The target is a T6SS immunity protein Tdi1 C-terminal domain-containing protein from Pseudomonadota, possibly a single domain of it.

Target sequence: MYHFLEEEKGKDWLDEWASITGDFDQIKAYTDLGDVFLVNSQTNEIGLLMTMANNFHEMGFTDWNEFQEVVMSNPNFQEDVVQKSFIYKVKEHCGELGDYEVYIPTPYPCLGGSGEPETHKKGDLWVYLAISSQTFAKI

Starting minibinder: LSKRTKERLELLKNGFKWFFDTVESADPEDQKKMVELRVLLKDGKMTEEDIKEFERIVDKVEAANQ

Predicted complex (target, then binder):
């Protein structure tokens, strides 16, 4: 459900999402649903960009390893925030993800889609971030 | 660079509607490349080879839309 980046990618890869993520300039990980974990390279603060929710949360941690151990490994976080059970249902309809692929509701719920597992299609993370940022972050 | 190429690069950088329409019309591999080229352009790192690849993708999309 989590995918960790080996190469650093900066805020230009966030496209217009950078307008709400601000100084959180390093992309560290992404989820199967296209949510993105960011780090502020100056302060080491950790944030979560929730793309379909059009929201950015500062997580209150400054150590990436501690955040993984305390938050990302927590079953309640995985279920309530990452949506582990929902991801499983989407996977049953769409199949396995390849490298840098995410499940995308089609159409987006904000554009009238139901958001149900069966509406999802696989797509490239970076294309998804560029397109969704044009739709959401402008508002 | 030609006038046409300069206009297309400006659209890649700042043309939201053009970028959205062009990317959605492209094959999945070309979509990925267009996003990469947009990042390179914004960073000031596009090479002559990158510009040639950009022009190839845009020409392909425009031909398919005829």
């Amino acid at each position: 459900m989590y995918h960790f980046l080996e190469e650093e990618k900066g805020k230009d890869w966030l496209d217009e999402w950078a307008s709400i993520t601000g100084d959180f300039d390093q992309i560290k990980a992404y989820t199967d649903l296209g949510d993105v974990f960011l780090v502020n390279s100056q302060t080491n603060e950790i944030g979560l960009l929730m793309t379909m929710a059009n929201n950015f949360h500062e997580m209150g941690f400054t150590d990436w390893n501690e955040f993984q151990e305390v938050v990302m490994s927590n079953p309640n976080f995985q279920e309530d925030v990452v949506q582990k059970s929902f991801i499983y249902k989407v996977k049953e309809h769409c199949g396995e993800l390849g490298d840098y692929e995410v499940y995308i509701p089609t159409p987006y719920p904000c554009l009238g889609g139901s958001g149900e597992p069966e509406t999802h299609k696989k797509g490239d993370l970076w294309v998804y971030l560029a397109i969704s940022s044009q739709t959401f972050a402008k508002i | 660079l030609s006038k046409r190429t300069k206009e297309r690069l400006e659209l890649l950088k700042n043309g939201f509607k053009w970028f959205f329409d062009t990317v959605e019309s492209a094959d999945p591999e070309d979509q990925k490349k267009m996003v990469e080229l947009r990042v390179l352009l914004k960073d000031g790192k596009m090479t002559e080879e990158d510009i040639k690849e950009f022009e190839r993708i845009v020409d392909k999309v425009e031909a398919a839309n005829q």

All structures here are computed, and all effects on binding are predicted from those modelled interfaces rather than measured.

## Trial 1: Arginine at 39

Arginine in place of Val39, in the binder's third helix, ranks worse than the starting design, which remains the parent, the best design so far. Neither molecule can be placed reliably on the target, so contacts cannot explain the difference.

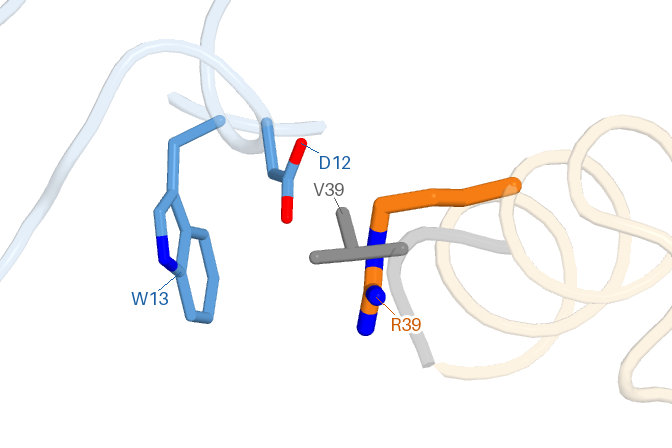
Arginine (orange) in place of Val39 (gray), with the target's Asp12 and Trp13 (blue). Throughout, dashed lines are the polar contacts of just the one model drawn; the text counts only contacts that most of the models share.

## Trial 2: Threonine at 32

Threonine in place of Lys32, also in helix 3, reduces predicted binding and is set aside. It removes a positive charge and suits a helix less well, but with the binding geometry still uncertain, neither effect can be singled out.

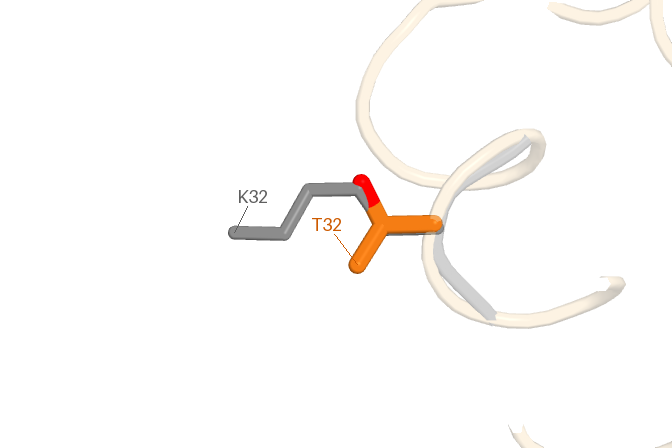
Threonine in place of Lys32, with the parent laid onto the new pose and no target residue near enough to draw.

## Trial 3: Serine at 43

Serine in place of Asp43 is superior by the score. The binder now takes up a well-defined position, with this helix 3 serine just grazing the target's Asp12. Removing a carboxylate so near another plausibly relieves repulsion. Ser43 is carried forward.

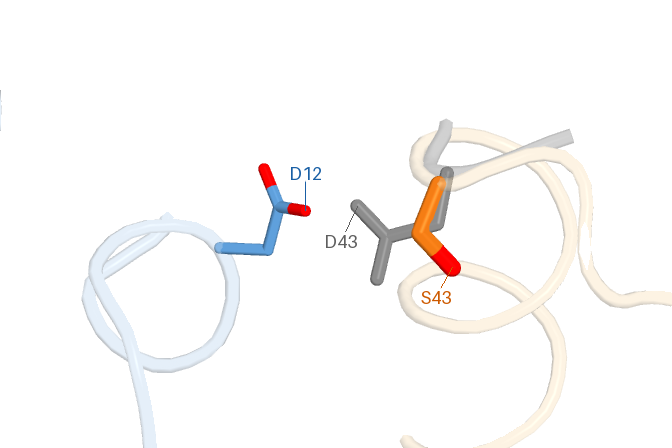
Serine in place of Asp43, with the target's Asp12.

## Trial 4: Isoleucine at 39

Isoleucine in place of Val39 ranks worse than the new parent. Both side chains rest against the target's Asp12 and Trp13, so the added carbon finds no new partner. The site may already be filled by valine, which stays.

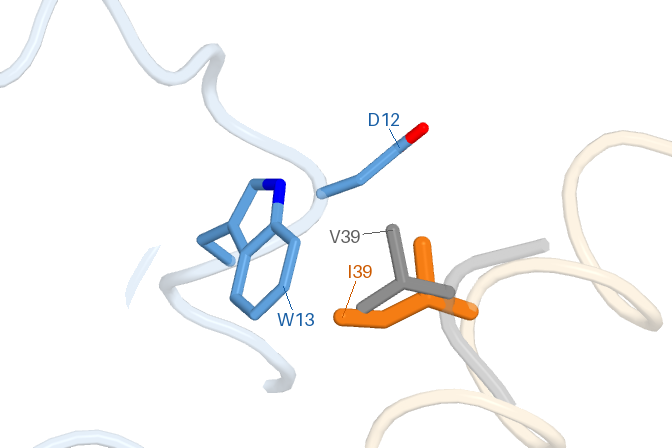
Isoleucine in place of Val39, beside the target's Asp12 and Trp13.

## Trial 5: Valine at 38

Valine in place of Arg38 is expected to reduce affinity sharply. In the parent, this helix 3 arginine lies against the target's Asp15 and forms a salt bridge with it. Valine has neither the reach nor the charge to do so, and the variant has no dependable placement. Arginine is retained.

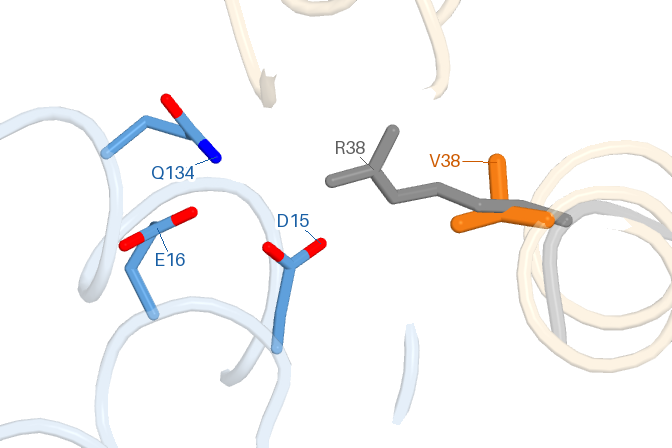
Valine in place of Arg38, with the target's Asp15, Glu16 and Gln134.

## Trial 6: Asparagine at 38

With asparagine in place of Arg38, the design is far less likely to bind, by the model, and is dropped. Its position on the target again becomes uncertain. Although asparagine can donate hydrogen bonds, a short neutral amide seems unable to replace the ion pair with the target's Asp15.

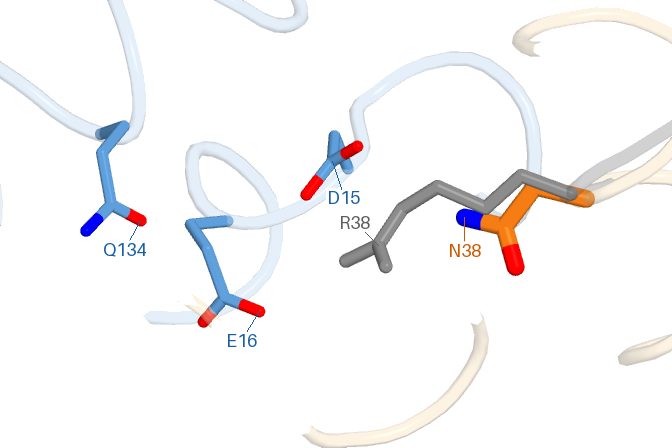
Asparagine in place of Arg38, with the target's Asp15, Glu16 and Gln134.

## Trial 7: Asparagine at 16

Asparagine in place of Phe16, in helix 2, greatly improves predicted binding. The phenyl ring lies against the target's Glu16 and Gln134, polar residues to which it offers no conventional hydrogen bond. Asparagine keeps the contact with Gln134 and hydrogen-bonds to Glu16, suggesting that a compact polar group matches this patch better. Asn16 joins Ser43 in the parent.

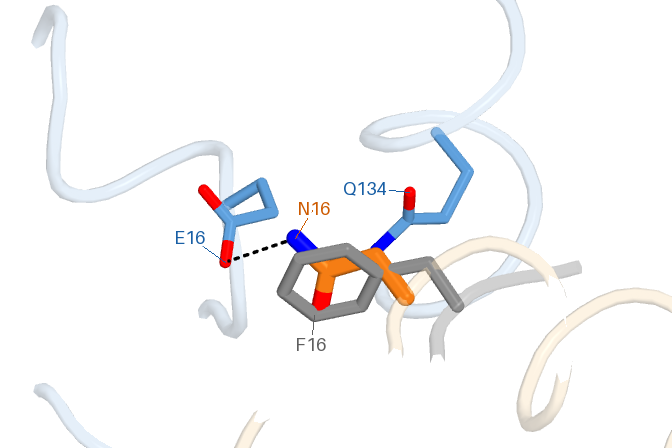
Asparagine in place of Phe16, with the target's Glu16 and Gln134.

## Trial 8: Phenylalanine at 39

Phenylalanine in place of Val39 is far inferior by the score and is not kept. Whereas valine sits against the target's Asp12 and Trp13, the variant has no reliable binding geometry. A nearby tryptophan does not guarantee aromatic stacking, and there is probably too little room here for the ring.

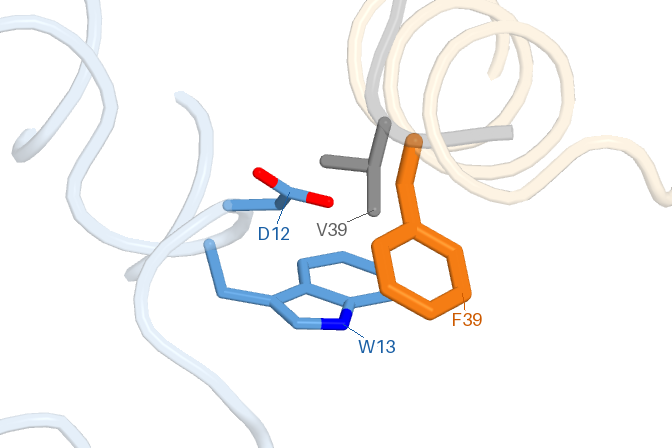
Phenylalanine in place of Val39, with the target's Asp12 and Trp13.

## Trial 9: Proline at 36

Proline in place of Glu36 ranks far worse, and the parent stands. Either residue touches the target's Trp13, but other contacts shift. The binder's Val23 moves from target Ile131 to Val127, and its Val35 gains Trp13. Its Gln31 leaves Val127, and its Asn16 loses the hydrogen bond to Glu16. Proline lacks a backbone amide hydrogen and may distort helix 3 enough to reseat both contacting helices.

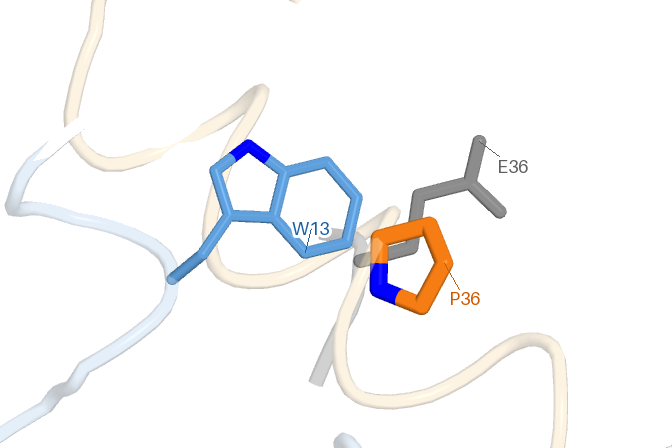
Proline in place of Glu36, with the target's Trp13.

## Trial 10: Glutamate at 42

Glutamate in place of Lys42 greatly reduces predicted binding. This helix 3 lysine only brushes the target's Asp12 and Glu16, yet reversing its charge leaves the binder's placement in doubt. Charges act beyond direct contact, so repulsion from these acids is a reasonable inference. Lysine stays.

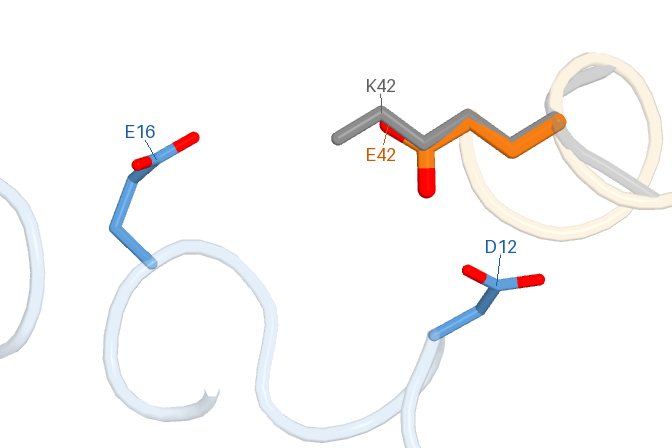
Glutamate in place of Lys42, laid onto the parent's pose, with the target's Asp12 and Glu16.

## Trial 11: Tyrosine at 38

Tyrosine in place of Arg38 makes binding much less likely, by the model, and is discarded. In the current parent, arginine forms salt bridges with both Asp15 and Glu16 of the target, while the variant cannot be positioned with confidence. Size and a polar tip apparently do not make up for the missing charge.

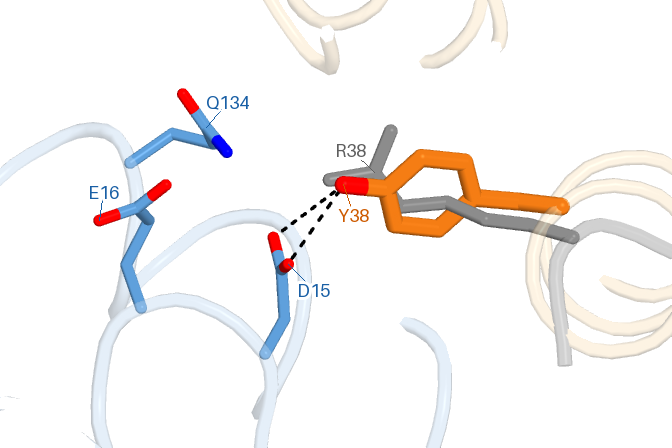
Tyrosine in place of Arg38, with the target's Asp15, Glu16 and Gln134.

## Trial 12: Tryptophan at 24

Tryptophan in place of Glu24, in helix 2, is far inferior by the score. Glutamate scarcely reaches the target's Ile131, whereas the indole packs against it. This seemingly favorable contact does not explain the result, and shows that added hydrophobic packing need not improve a design. Glu24 is retained.

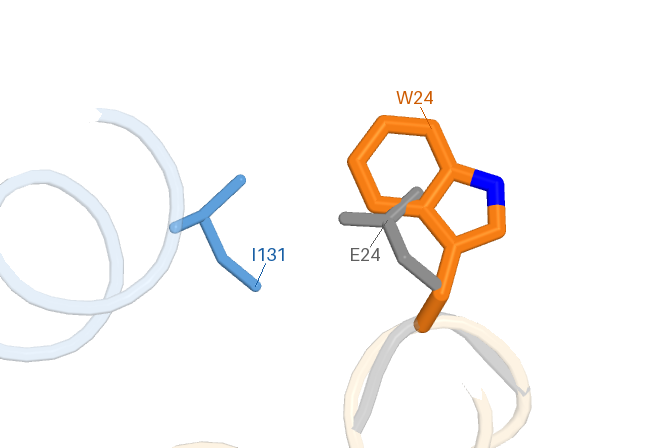
Tryptophan in place of Glu24, with the target's Ile131.

## Trial 13: Tyrosine at 42

Tyrosine in place of Lys42 is expected to reduce affinity greatly and is not adopted. Lysine's glancing approach to the target's Asp12 and Glu16 gives way to an ill-defined complex. Since a neutral replacement fares badly as well as an acidic one, the positive charge itself may matter, though the ring's bulk could also contribute.

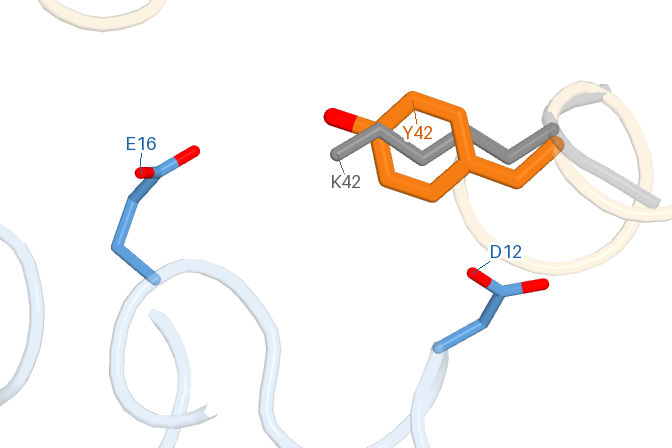
Tyrosine in place of Lys42, laid onto the parent's pose, with the target's Asp12 and Glu16.

## Trial 14: Arginine at 39 in a different parent

Arginine in place of Val39, now alongside Asn16 and Ser43, ranks far worse. Like valine, it lies against the target's Asp12 and Trp13, but it gains no salt bridge, and the binder's Asn16 loses its hydrogen bond to target Glu16. Even beside an acid, fit seems to count for more than charge at this position, and valine stays.

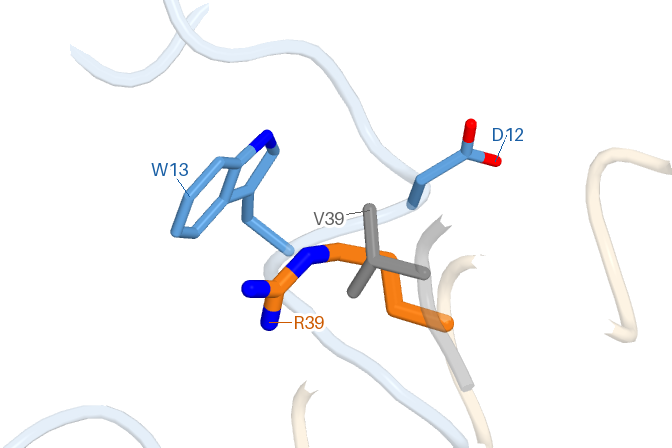
Arginine in place of Val39, with the target's Asp12 and Trp13.

## Trial 15: Isoleucine at 39 in a different parent

With isoleucine in place of Val39 in this same parent, predicted binding is strongly reduced. Contacts with the target's Asp12 and Trp13 persist, but the binder's Val35, a helical turn away, parts from target Ala130. The extra carbon may prop helix 3 away from the surface. The parent is unchanged.

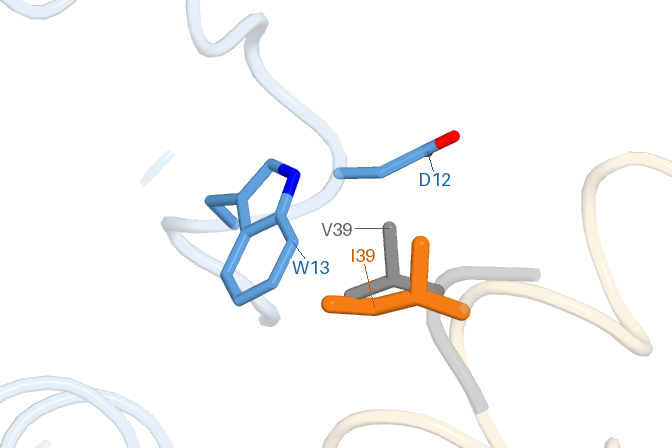
Isoleucine in place of Val39, with the target's Asp12 and Trp13.

## Trial 16: Valine at 31

Valine in place of Gln31, in helix 3, is far inferior by the score and is set aside. Both residues touch the target's Val127, and the differences appear in the binder's helix 2. There Phe20 gains target Ala130, while Asn16 loses target Gln134 and Val23 loses target Ile131. The shorter, branched side chain may alter how the helices sit together on the target.

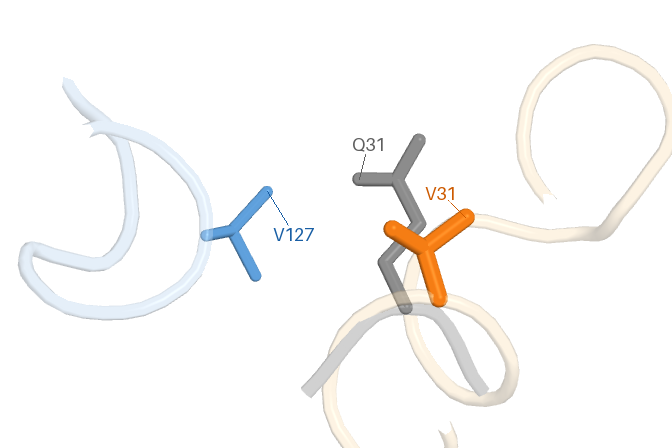
Valine in place of Gln31, with the target's Val127.

## Trial 17: Valine at 20

Valine in place of Phe20, in helix 2, is expected to enhance affinity. It preserves the ring's contacts with the target's Ile131 and Gln134, and the binder's Phe19 now reaches target Ala130. The smaller side chain perhaps lets the helix settle more comfortably.

The gain comes despite losses elsewhere. The binder's Asn16 and Arg38 give up their hydrogen bond and salt bridge, respectively, to target Glu16, and its Lys32 leaves target Val127. The bonds to Glu16 therefore appear dispensable in this setting. Val20 is carried forward.

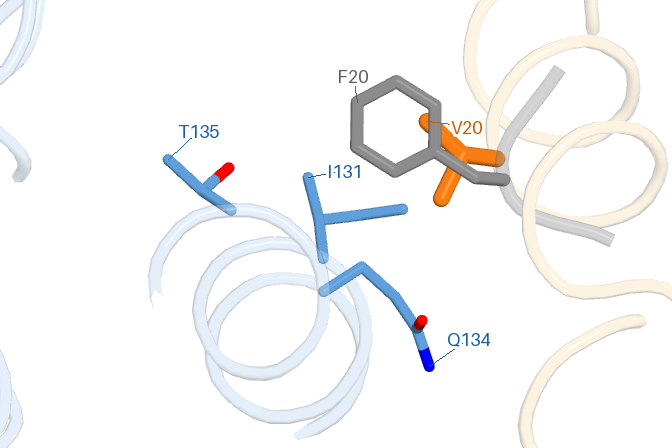
Valine in place of Phe20, with the target's Ile131, Gln134 and Thr135.

## Trial 18: Threonine at 38

Threonine in place of Arg38 ranks far worse than the new parent and is dropped. The salt bridge with the target's Asp15 dwindles to a marginal contact. The binder's Asn16 gains a hydrogen bond to target Gln134, and its Phe19 gains packing against Ile131 and Gln134, but these additions seem not to offset the lost ion pair.

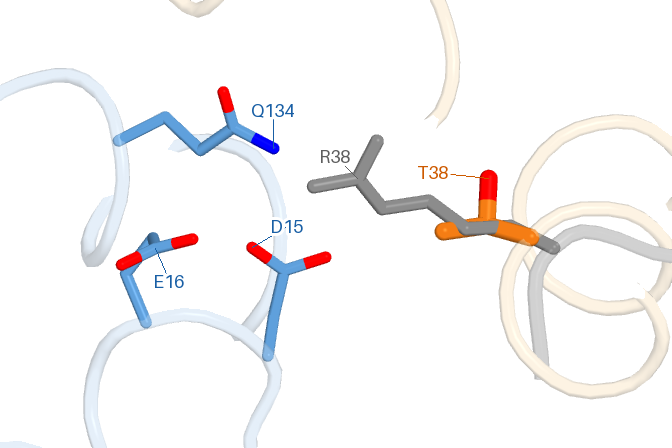
Threonine in place of Arg38, with the target's Asp15, Glu16 and Gln134.

## Trial 19: Glutamine at 38

Glutamine in place of Arg38 sharply reduces predicted binding. Where arginine pairs with the target's Asp15, the neutral amide only skims Asp15 and Gln134. Like the other substitutions here, it points to a need for positive charge at the end of a long side chain. Arginine stays.

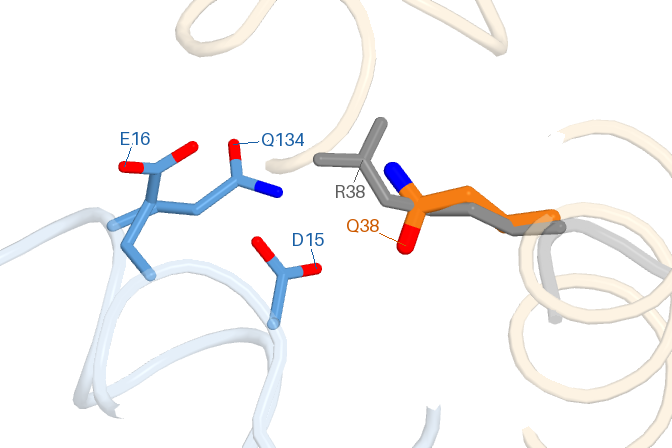
Glutamine in place of Arg38, with the target's Asp15, Glu16 and Gln134.

## The resulting design

The best design of the series has asparagine in place of Phe16, valine in place of Phe20 and serine in place of Asp43. It ranks far better than the starting design.

Its sequence: LSKRTKERLELLKNGNKWFVDTVESADPEDQKKMVELRVLLKSGKMTEEDIKEFERIVDKVEAANQ

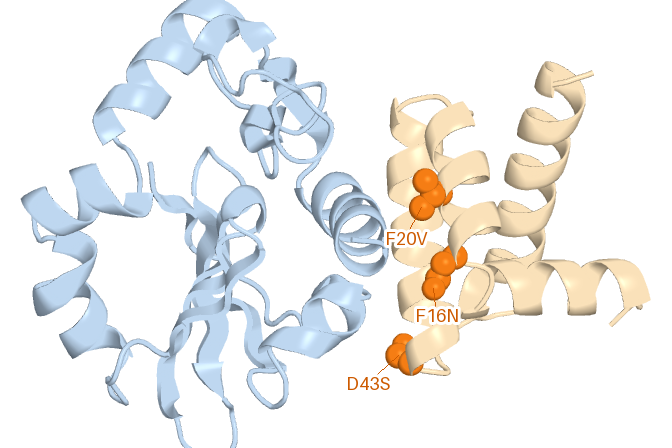
The whole final complex, with the target pale blue, the binder pale orange and the side chains that differ from the start as orange spheres.

## What the target asks of a binder

The predictions favor a binder that complements the target's acidic Asp12, Asp15 and Glu16. The clearest preference is for arginine at binder position 38, paired with Asp15, as every neutral replacement tried ranks far worse. Nearby, lysine is favored at 42 and serine over aspartate at 43, although both make only slight contact.

Much of the modelled packing comes from compact side chains. The binder's Val39 meets target Asp12 and Trp13, its Val20 meets Ile131 and Gln134, and its small, polar Asn16 lies against Gln134. Its Gln31 and Glu36, on target Val127 and Trp13 respectively, each outrank the one alternative tried. The remaining contacts are those of binder Phe19 with target Ala130, Val23 with Ile131, Lys32 with Asp124, and Val35 with Trp126, Val127 and Ala130. Of these binder positions only 32 is varied, so the preferences of the others remain open.

The predictions disfavor acids at binder positions 42 and 43, tyrosine at 38 or 42, and large aromatic rings at 16, 20 and 24. They also weigh against valine at 31, proline at 36 within helix 3, and each side chain larger than valine tried at 39.